# Mutations in a nanobody designed against acetone carboxylase

The target was acetone carboxylase from Agrococcus casei, possibly a single domain of it: MTMLGFGSTPTYPQCSKTACREEAKWVVNWRNPKIHDADRIKQWAACDDHRDELYDFVAARDFPVSITPFGIEVSEI

The starting nanobody (VHH), numbered sequentially along the chain like the target, was: DVQLVESGGGLVQAGGSLRVSCAASGRTSSLAAMGWFRQAPGKEREFVAAIGLFVIEIYYADSVKGRFTISRDSAKNTVYLQMNSLKPEDTAVYYCAASLNIDGDYIRGTSFYDYWGQGTQVTVSS

Predicted structure:
Amino acid sequence: MTMLGFGSTPTYPQCSKTACREEAKWVVNWRNPKIHDADRIKQWAACDDHRDELYDFVAARDFPVSITPFGIEVSEI
Amino acid sequence: DVQLVESGGGLVQAGGSLRVSCAASGRTSSLAAMGWFRQAPGKEREFVAAIGLFVIEIYYADSVKGRFTISRDSAKNTVYLQMNSLKPEDTAVYYCAASLNIDGDYIRGTSFYDYWGQGTQVTVSS
Repeated sequence: MTMLGFGSTPTYPQCSKTACREEAKWVVNWRNPKIHDADRIKQWAACDDHRDELYDFVAARDFPVSITPFGIEVSEI
Repeated sequence: DVQLVESGGGLVQAGGSLRVSCAASGRTSSLAAMGWFRQAPGKEREFVAAIGLFVIEIYYADSVKGRFTISRDSAKNTVYLQMNSLKPEDTAVYYCAASLNIDGDYIRGTSFYDYWGQGTQVTVSS
């Protein structure tokens, strides 16, 4: 008997906030504009409760940041 | 305006265990990570372990994986380093460090860290 979905099962992302175990519904997309290789986009997963907090943490540093629903592709920020 | 205070260092026999801790105080709300470095006499300061304070990240130096565990108290900005199976080569001053930088790709480098403690001596005798 094998588990259904091994290797192909979609994973539910967990909120990136420490100690949070809620399902992520949002992505906080950001980059560090001061670092050459940071032109690539960094992503944190966020639940409803932590979405704005994760966003604000990045925004306080004046880094480019946006919120998208989970599953949306972001190519630039 | 962030102060880091290490505690828990001391003398221990090889094969033994020791736990060091680091408490951050002051304007800690913007801290993104804390970590441990160590420096033996005549050597460069080297990365030991780090943990994310805001988002989940944990890293270890290869030389301590499986023996050391970094953890945090979720109610405080306090991190711990549990050191098991200690060897004489682990003898060093252990420094706590803290960072405002959220780019965890660089968490192993000393330049990632904005604040440093004064260190606590760990001595492992054979």

All structures and changes in binding described here were predicted, and none was measured.

(1) Ser30→Asp, in CDR1, scored level with the starting design. Both residues hydrogen-bonded to target Arg61 through their backbone, and the added negative charge formed no salt bridge with that arginine. The starting design remained the template.

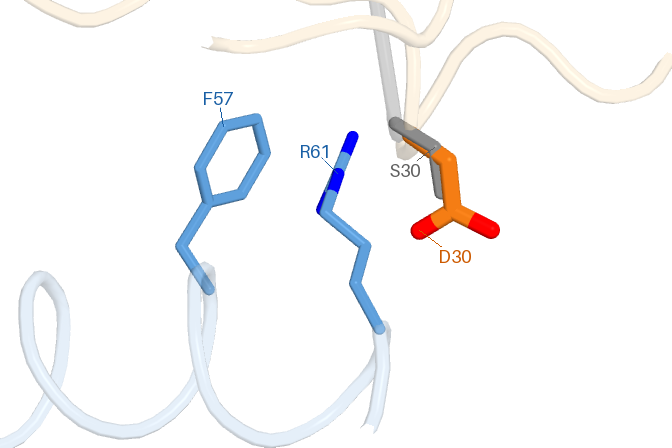
Ser30→Asp near target Phe57 and Arg61, with the old side chain in gray, the new one in orange and target residues in blue. Throughout, dashed lines are the polar contacts of just the one model drawn; the text counts only contacts that most of the models share.

(2) With Val55→Phe, in CDR2, predicted affinity fell sharply. The valine had rested against target Ser16 and Trp44, whereas the variant could not be placed reliably on the target. An aromatic ring was probably too bulky for the space between the target's loop and strand.

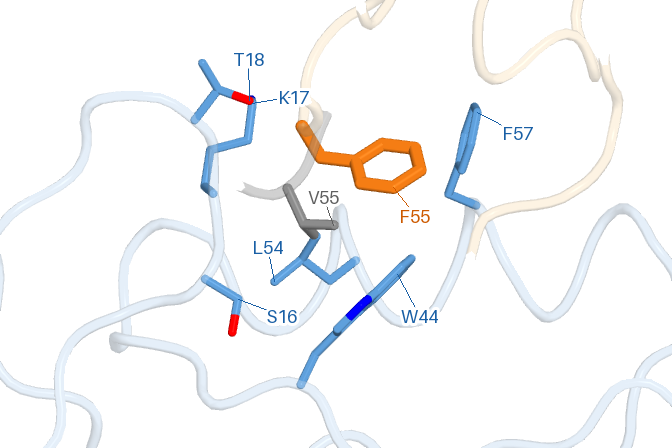
Val55→Phe with target Ser16, Lys17, Thr18, Trp44, Leu54 and Phe57.

(3) Gly52→Val, also in CDR2, scored below the template. The glycine had only grazed target Thr18, and the variant's binding mode was uncertain. So slight a contact did not explain the loss; a side chain here may have crowded CDR2 or altered its backbone shape.

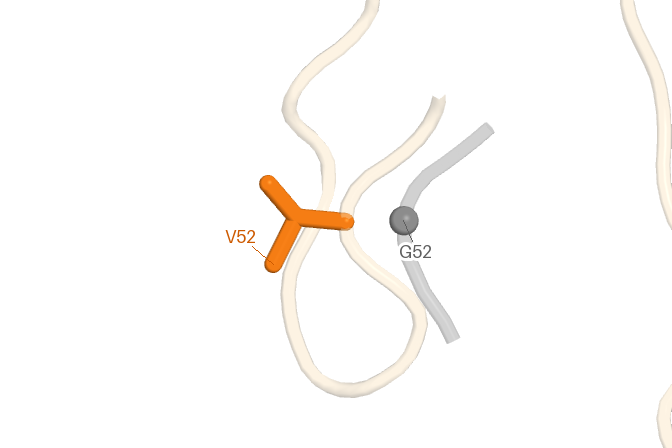
Gly52→Val, with no target residue close enough to be drawn.

(4) Phe54→Ser, in CDR2, was expected to reduce affinity greatly. The phenylalanine had lain against target Lys17, Trp44 and the helix residues Glu53, Leu54 and Phe57, with a backbone-to-backbone hydrogen bond to Thr18. No dependable complex emerged with serine, which was presumably too small and polar to cover this largely hydrophobic surface.

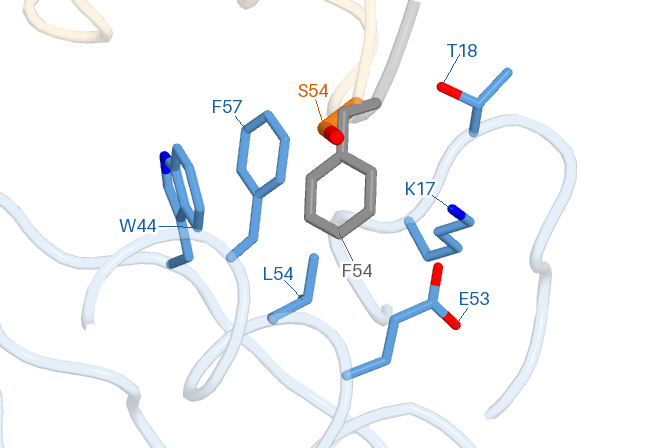
Phe54→Ser with target Lys17, Thr18, Trp44, Glu53, Leu54 and Phe57.

(5) Val55→Gln made the nanobody much less likely to bind, by the model, and left its position on the target unresolved. A long side chain ending in an amide was apparently a poor substitute for compact, nonpolar valine beside target Ser16 and Trp44.

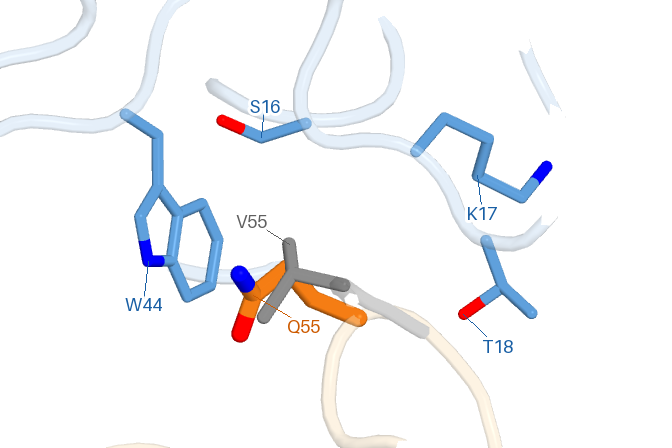
Val55→Gln with target Ser16, Lys17, Thr18 and Trp44.

(6) Predicted affinity fell with Val55→Thr, and the modelled complex was again unreliable. Threonine has nearly the shape of valine but carries a hydroxyl in place of a methyl group. This suggested that the contact with target Ser16 and Trp44 depended on nonpolar character as well as size.

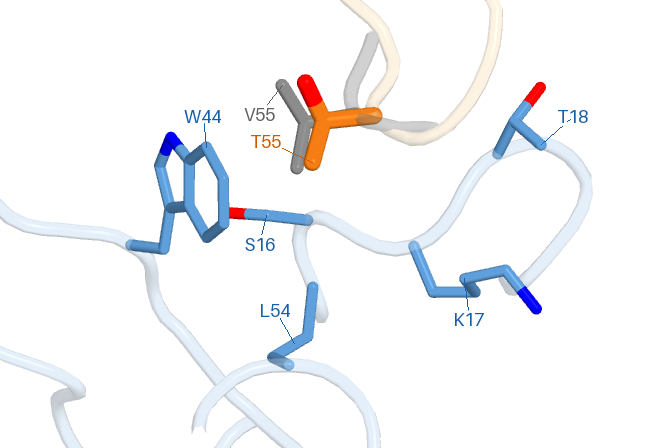
Val55→Thr with target Ser16, Lys17, Thr18, Trp44 and Leu54.

(7) Ile102→Arg, in CDR3, scored far below the template. The isoleucine had occupied a pocket formed by target Trp30, Trp44, Phe57, Val58, Arg61 and Phe63. The variant had no well-defined binding mode, plausibly because it brought a long, positively charged side chain into hydrophobic surroundings next to another arginine.

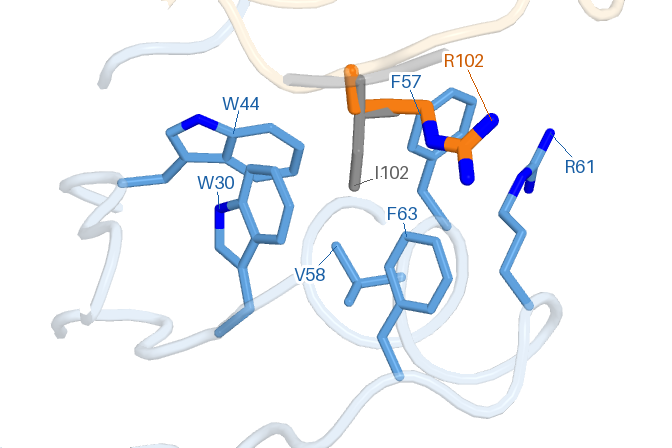
Ile102→Arg with target Trp30, Trp44, Phe57, Val58, Arg61 and Phe63.

(8) A large drop in predicted affinity followed Asp103→Trp, in CDR3. The aspartate had formed a salt bridge with Lys42, on a target strand, and the variant could not be positioned with any certainty. Tryptophan removed the negative charge and added considerable bulk, either of which could have been responsible.

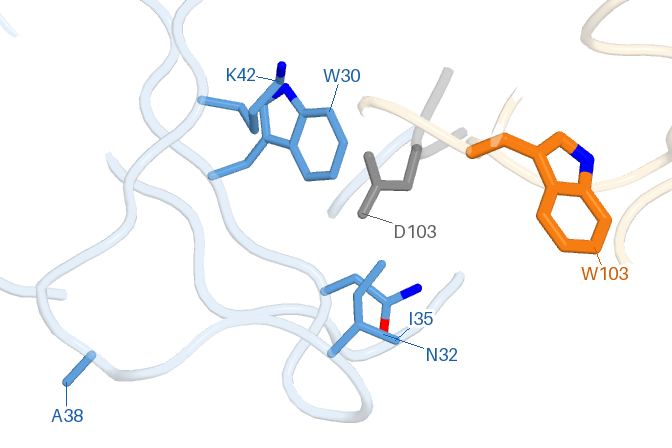
Asp103→Trp with target Trp30, Asn32, Ile35, Ala38 and Lys42.

(9) Gly52→Asn was less likely to bind than the template, by the model. Where glycine had lightly touched target Thr18, asparagine gave no trustworthy arrangement of the two proteins. Since polar and nonpolar replacements both fared poorly, CDR2 probably relied on glycine's small size or backbone freedom.

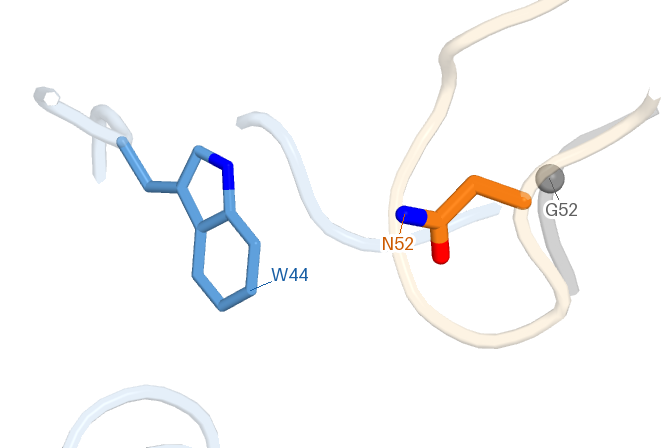
Gly52→Asn with target Trp44.

(10) Predicted affinity rose with Leu53→Val, in CDR2. The leucine's backbone had hydrogen-bonded to target Thr18, which the valine only brushed, and the bond from the nanobody's framework Arg72 to Thr18 also disappeared. These lost contacts did not account for the gain, although a shorter, β-branched residue may have suited the loop's conformation. The variant became the template.

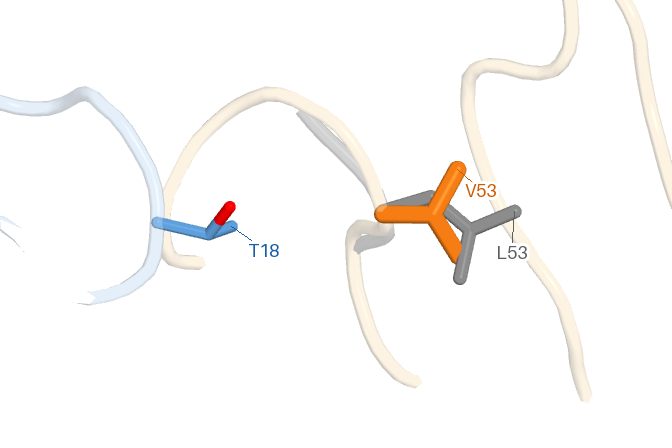
Leu53→Val with target Thr18.

(11) Phe54→Leu scored below the new template. Leucine kept the contacts with target Lys17, Trp44, Leu54 and Phe57 and the backbone-to-backbone bond with Thr18, but lost Glu53 and a further backbone hydrogen bond to Thr18. Elsewhere in the nanobody, the Val53 backbone gained a bond to target Thr18, and Asp103 met target Ile35. Leucine seemed to preserve the binding mode better than serine while covering less surface than the aromatic ring.

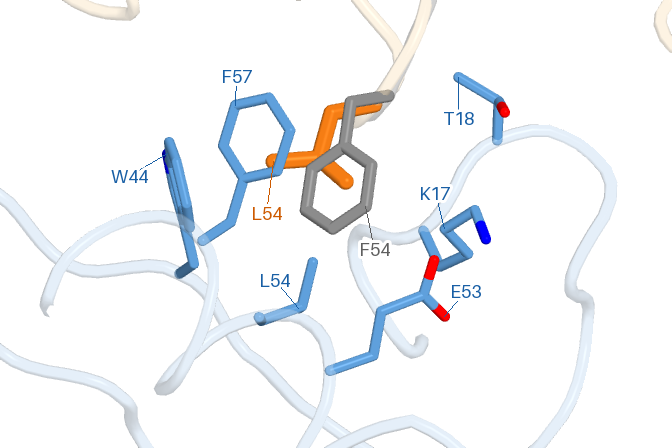
Phe54→Leu with target Lys17, Thr18, Trp44, Glu53, Leu54 and Phe57.

(12) Asp103→Glu was expected to reduce affinity substantially. In the template, the aspartate lay against target Trp30 and paired with Lys42; with glutamate, the complex became uncertain. The charge was unchanged, so this result and that for tryptophan pointed to a site with little room for a longer side chain.

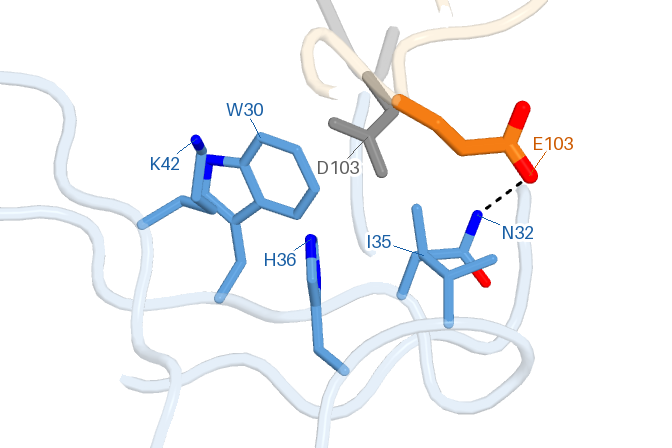
Asp103→Glu with target Trp30, Asn32, Ile35, His36 and Lys42.

(13) Leu100→Ala, in CDR3, was expected to enhance affinity. The backbone hydrogen bond to target Arg61 was present before and after, so the contacts offered no explanation. Trimming a side chain that made no evident contribution to the interface may have let CDR3 settle more easily. The mutation joined Val53 in the template.

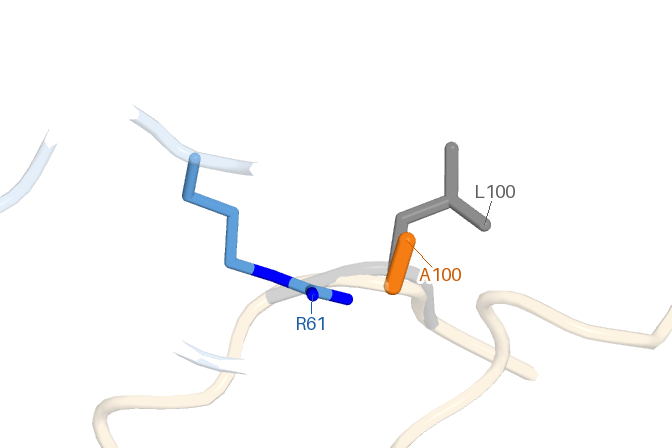
Leu100→Ala with target Arg61.

(14) Val55→Thr, now on the template carrying Val53 and Ala100, scored far below it. Valine still contacted target Ser16 and Trp44, and threonine once more left the binding mode in doubt. The apparent cost of a hydroxyl at this site thus held in both backgrounds.

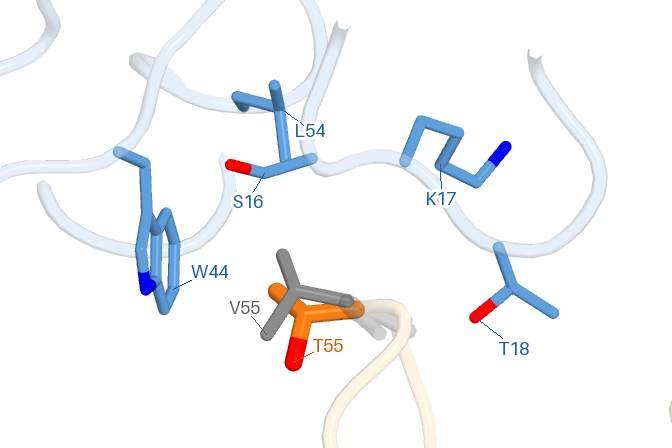
Val55→Thr in the updated template, with target Ser16, Lys17, Thr18, Trp44 and Leu54.

(15) Ala32→Gly, in CDR1, lowered predicted affinity markedly. The alanine had sat against Phe57 on the target helix, while glycine scarcely reached it. Removing the methyl group probably left a gap beside the ring and may also have loosened CDR1.

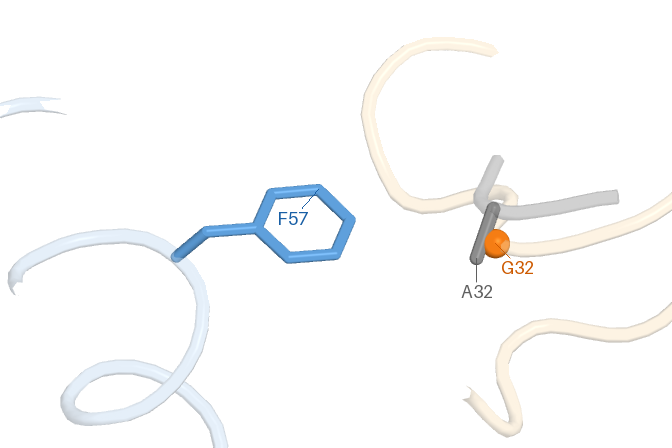
Ala32→Gly with target Phe57.

(16) By the model, Asp105→Tyr, in CDR3, made binding less likely. The aspartate had formed salt bridges with target Arg40 and Lys42, whereas tyrosine made only marginal contact with Arg40. A neutral ring evidently did not replace the attraction between a carboxylate and this basic patch.

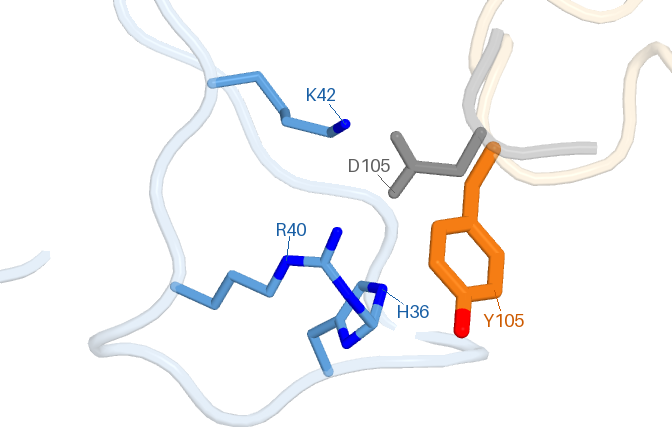
Asp105→Tyr with target His36, Arg40 and Lys42.

(17) Ile56→Arg, in CDR2, scored above the template. The isoleucine had lain along target Ser16, Lys17 and Thr18. Arginine kept the backbone-to-backbone bond with Ser16 and exchanged that packing for hydrogen bonds to the backbone of Cys15, Lys17 and Cys20. Its long reach and guanidinium group probably suited the carbonyl oxygens of this target loop. The mutation was carried forward.

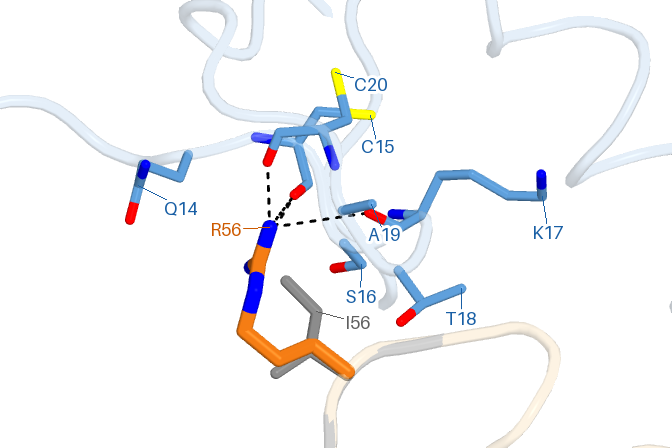
Ile56→Arg with the target loop from Gln14 to Cys20.

(18) With Ile102→Met, predicted affinity fell. Methionine touched the same target residues as isoleucine, namely Trp30, Trp44, Phe57, Val58, Arg61 and Phe63, so no lost contact explained the result. Given the larger loss with arginine, the pocket appeared to favor a side chain that was compact and branched as well as hydrophobic. The template kept isoleucine.

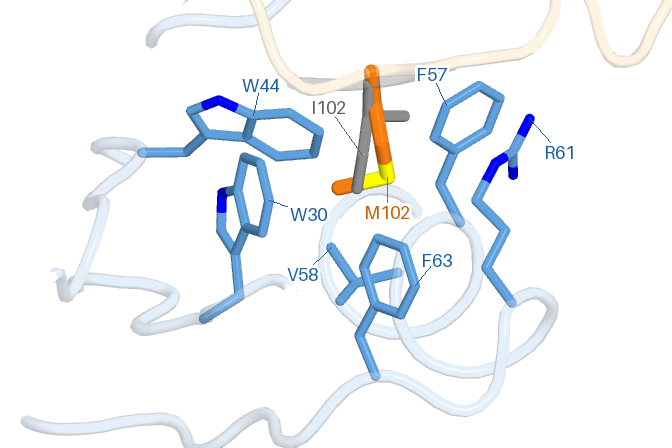
Ile102→Met with target Trp30, Trp44, Phe57, Val58, Arg61 and Phe63.

The best design carried Leu53→Val/Ile56→Arg/Leu100→Ala, scored far above the starting nanobody and had a confidently predicted interface. Its sequence was: DVQLVESGGGLVQAGGSLRVSCAASGRTSSLAAMGWFRQAPGKEREFVAAIGVFVREIYYADSVKGRFTISRDSAKNTVYLQMNSLKPEDTAVYYCAASANIDGDYIRGTSFYDYWGQGTQVTVSS

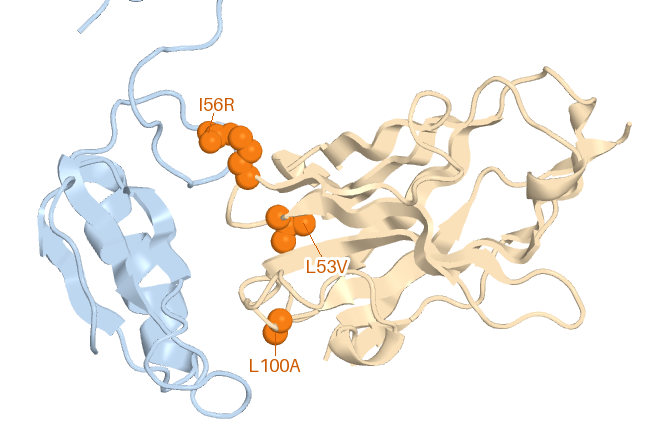
The final complex, with the target in pale blue, the nanobody in pale orange and the side chains that differ from the start as orange spheres.

The predictions favored a binder that closely fitted the hydrophobic surface around target Trp44 and Phe57. In the nanobody, this meant branched Ile102 in the pocket, aromatic Phe54 against the helix, compact nonpolar Val55 beside Trp44 and the methyl group of Ala32 against Phe57.

Around that core, the model preferred short acidic side chains, Asp103 and Asp105, opposite the target's basic patch of Arg40 and Lys42, and Arg56 as a hydrogen-bond donor to the target loop from Cys15 to Cys20. In the final complex, Asp103 also bonded to target His36, and nanobody Tyr106 rested on target Ile35. Binder positions 30, 53 and 100, whose hydrogen bonds came from the backbone, accepted change, with smaller side chains favored at 53 and 100.

The predictions argued against polar or charged replacements in the hydrophobic core, smaller residues at binder positions 32 and 54, a side chain at 52, extra bulk at 55, a flexible chain at 102, extra length at 103 and loss of the negative charge at 105. Even mutations that looked conservative, such as Val55→Thr and Asp103→Glu, were expected to reduce affinity.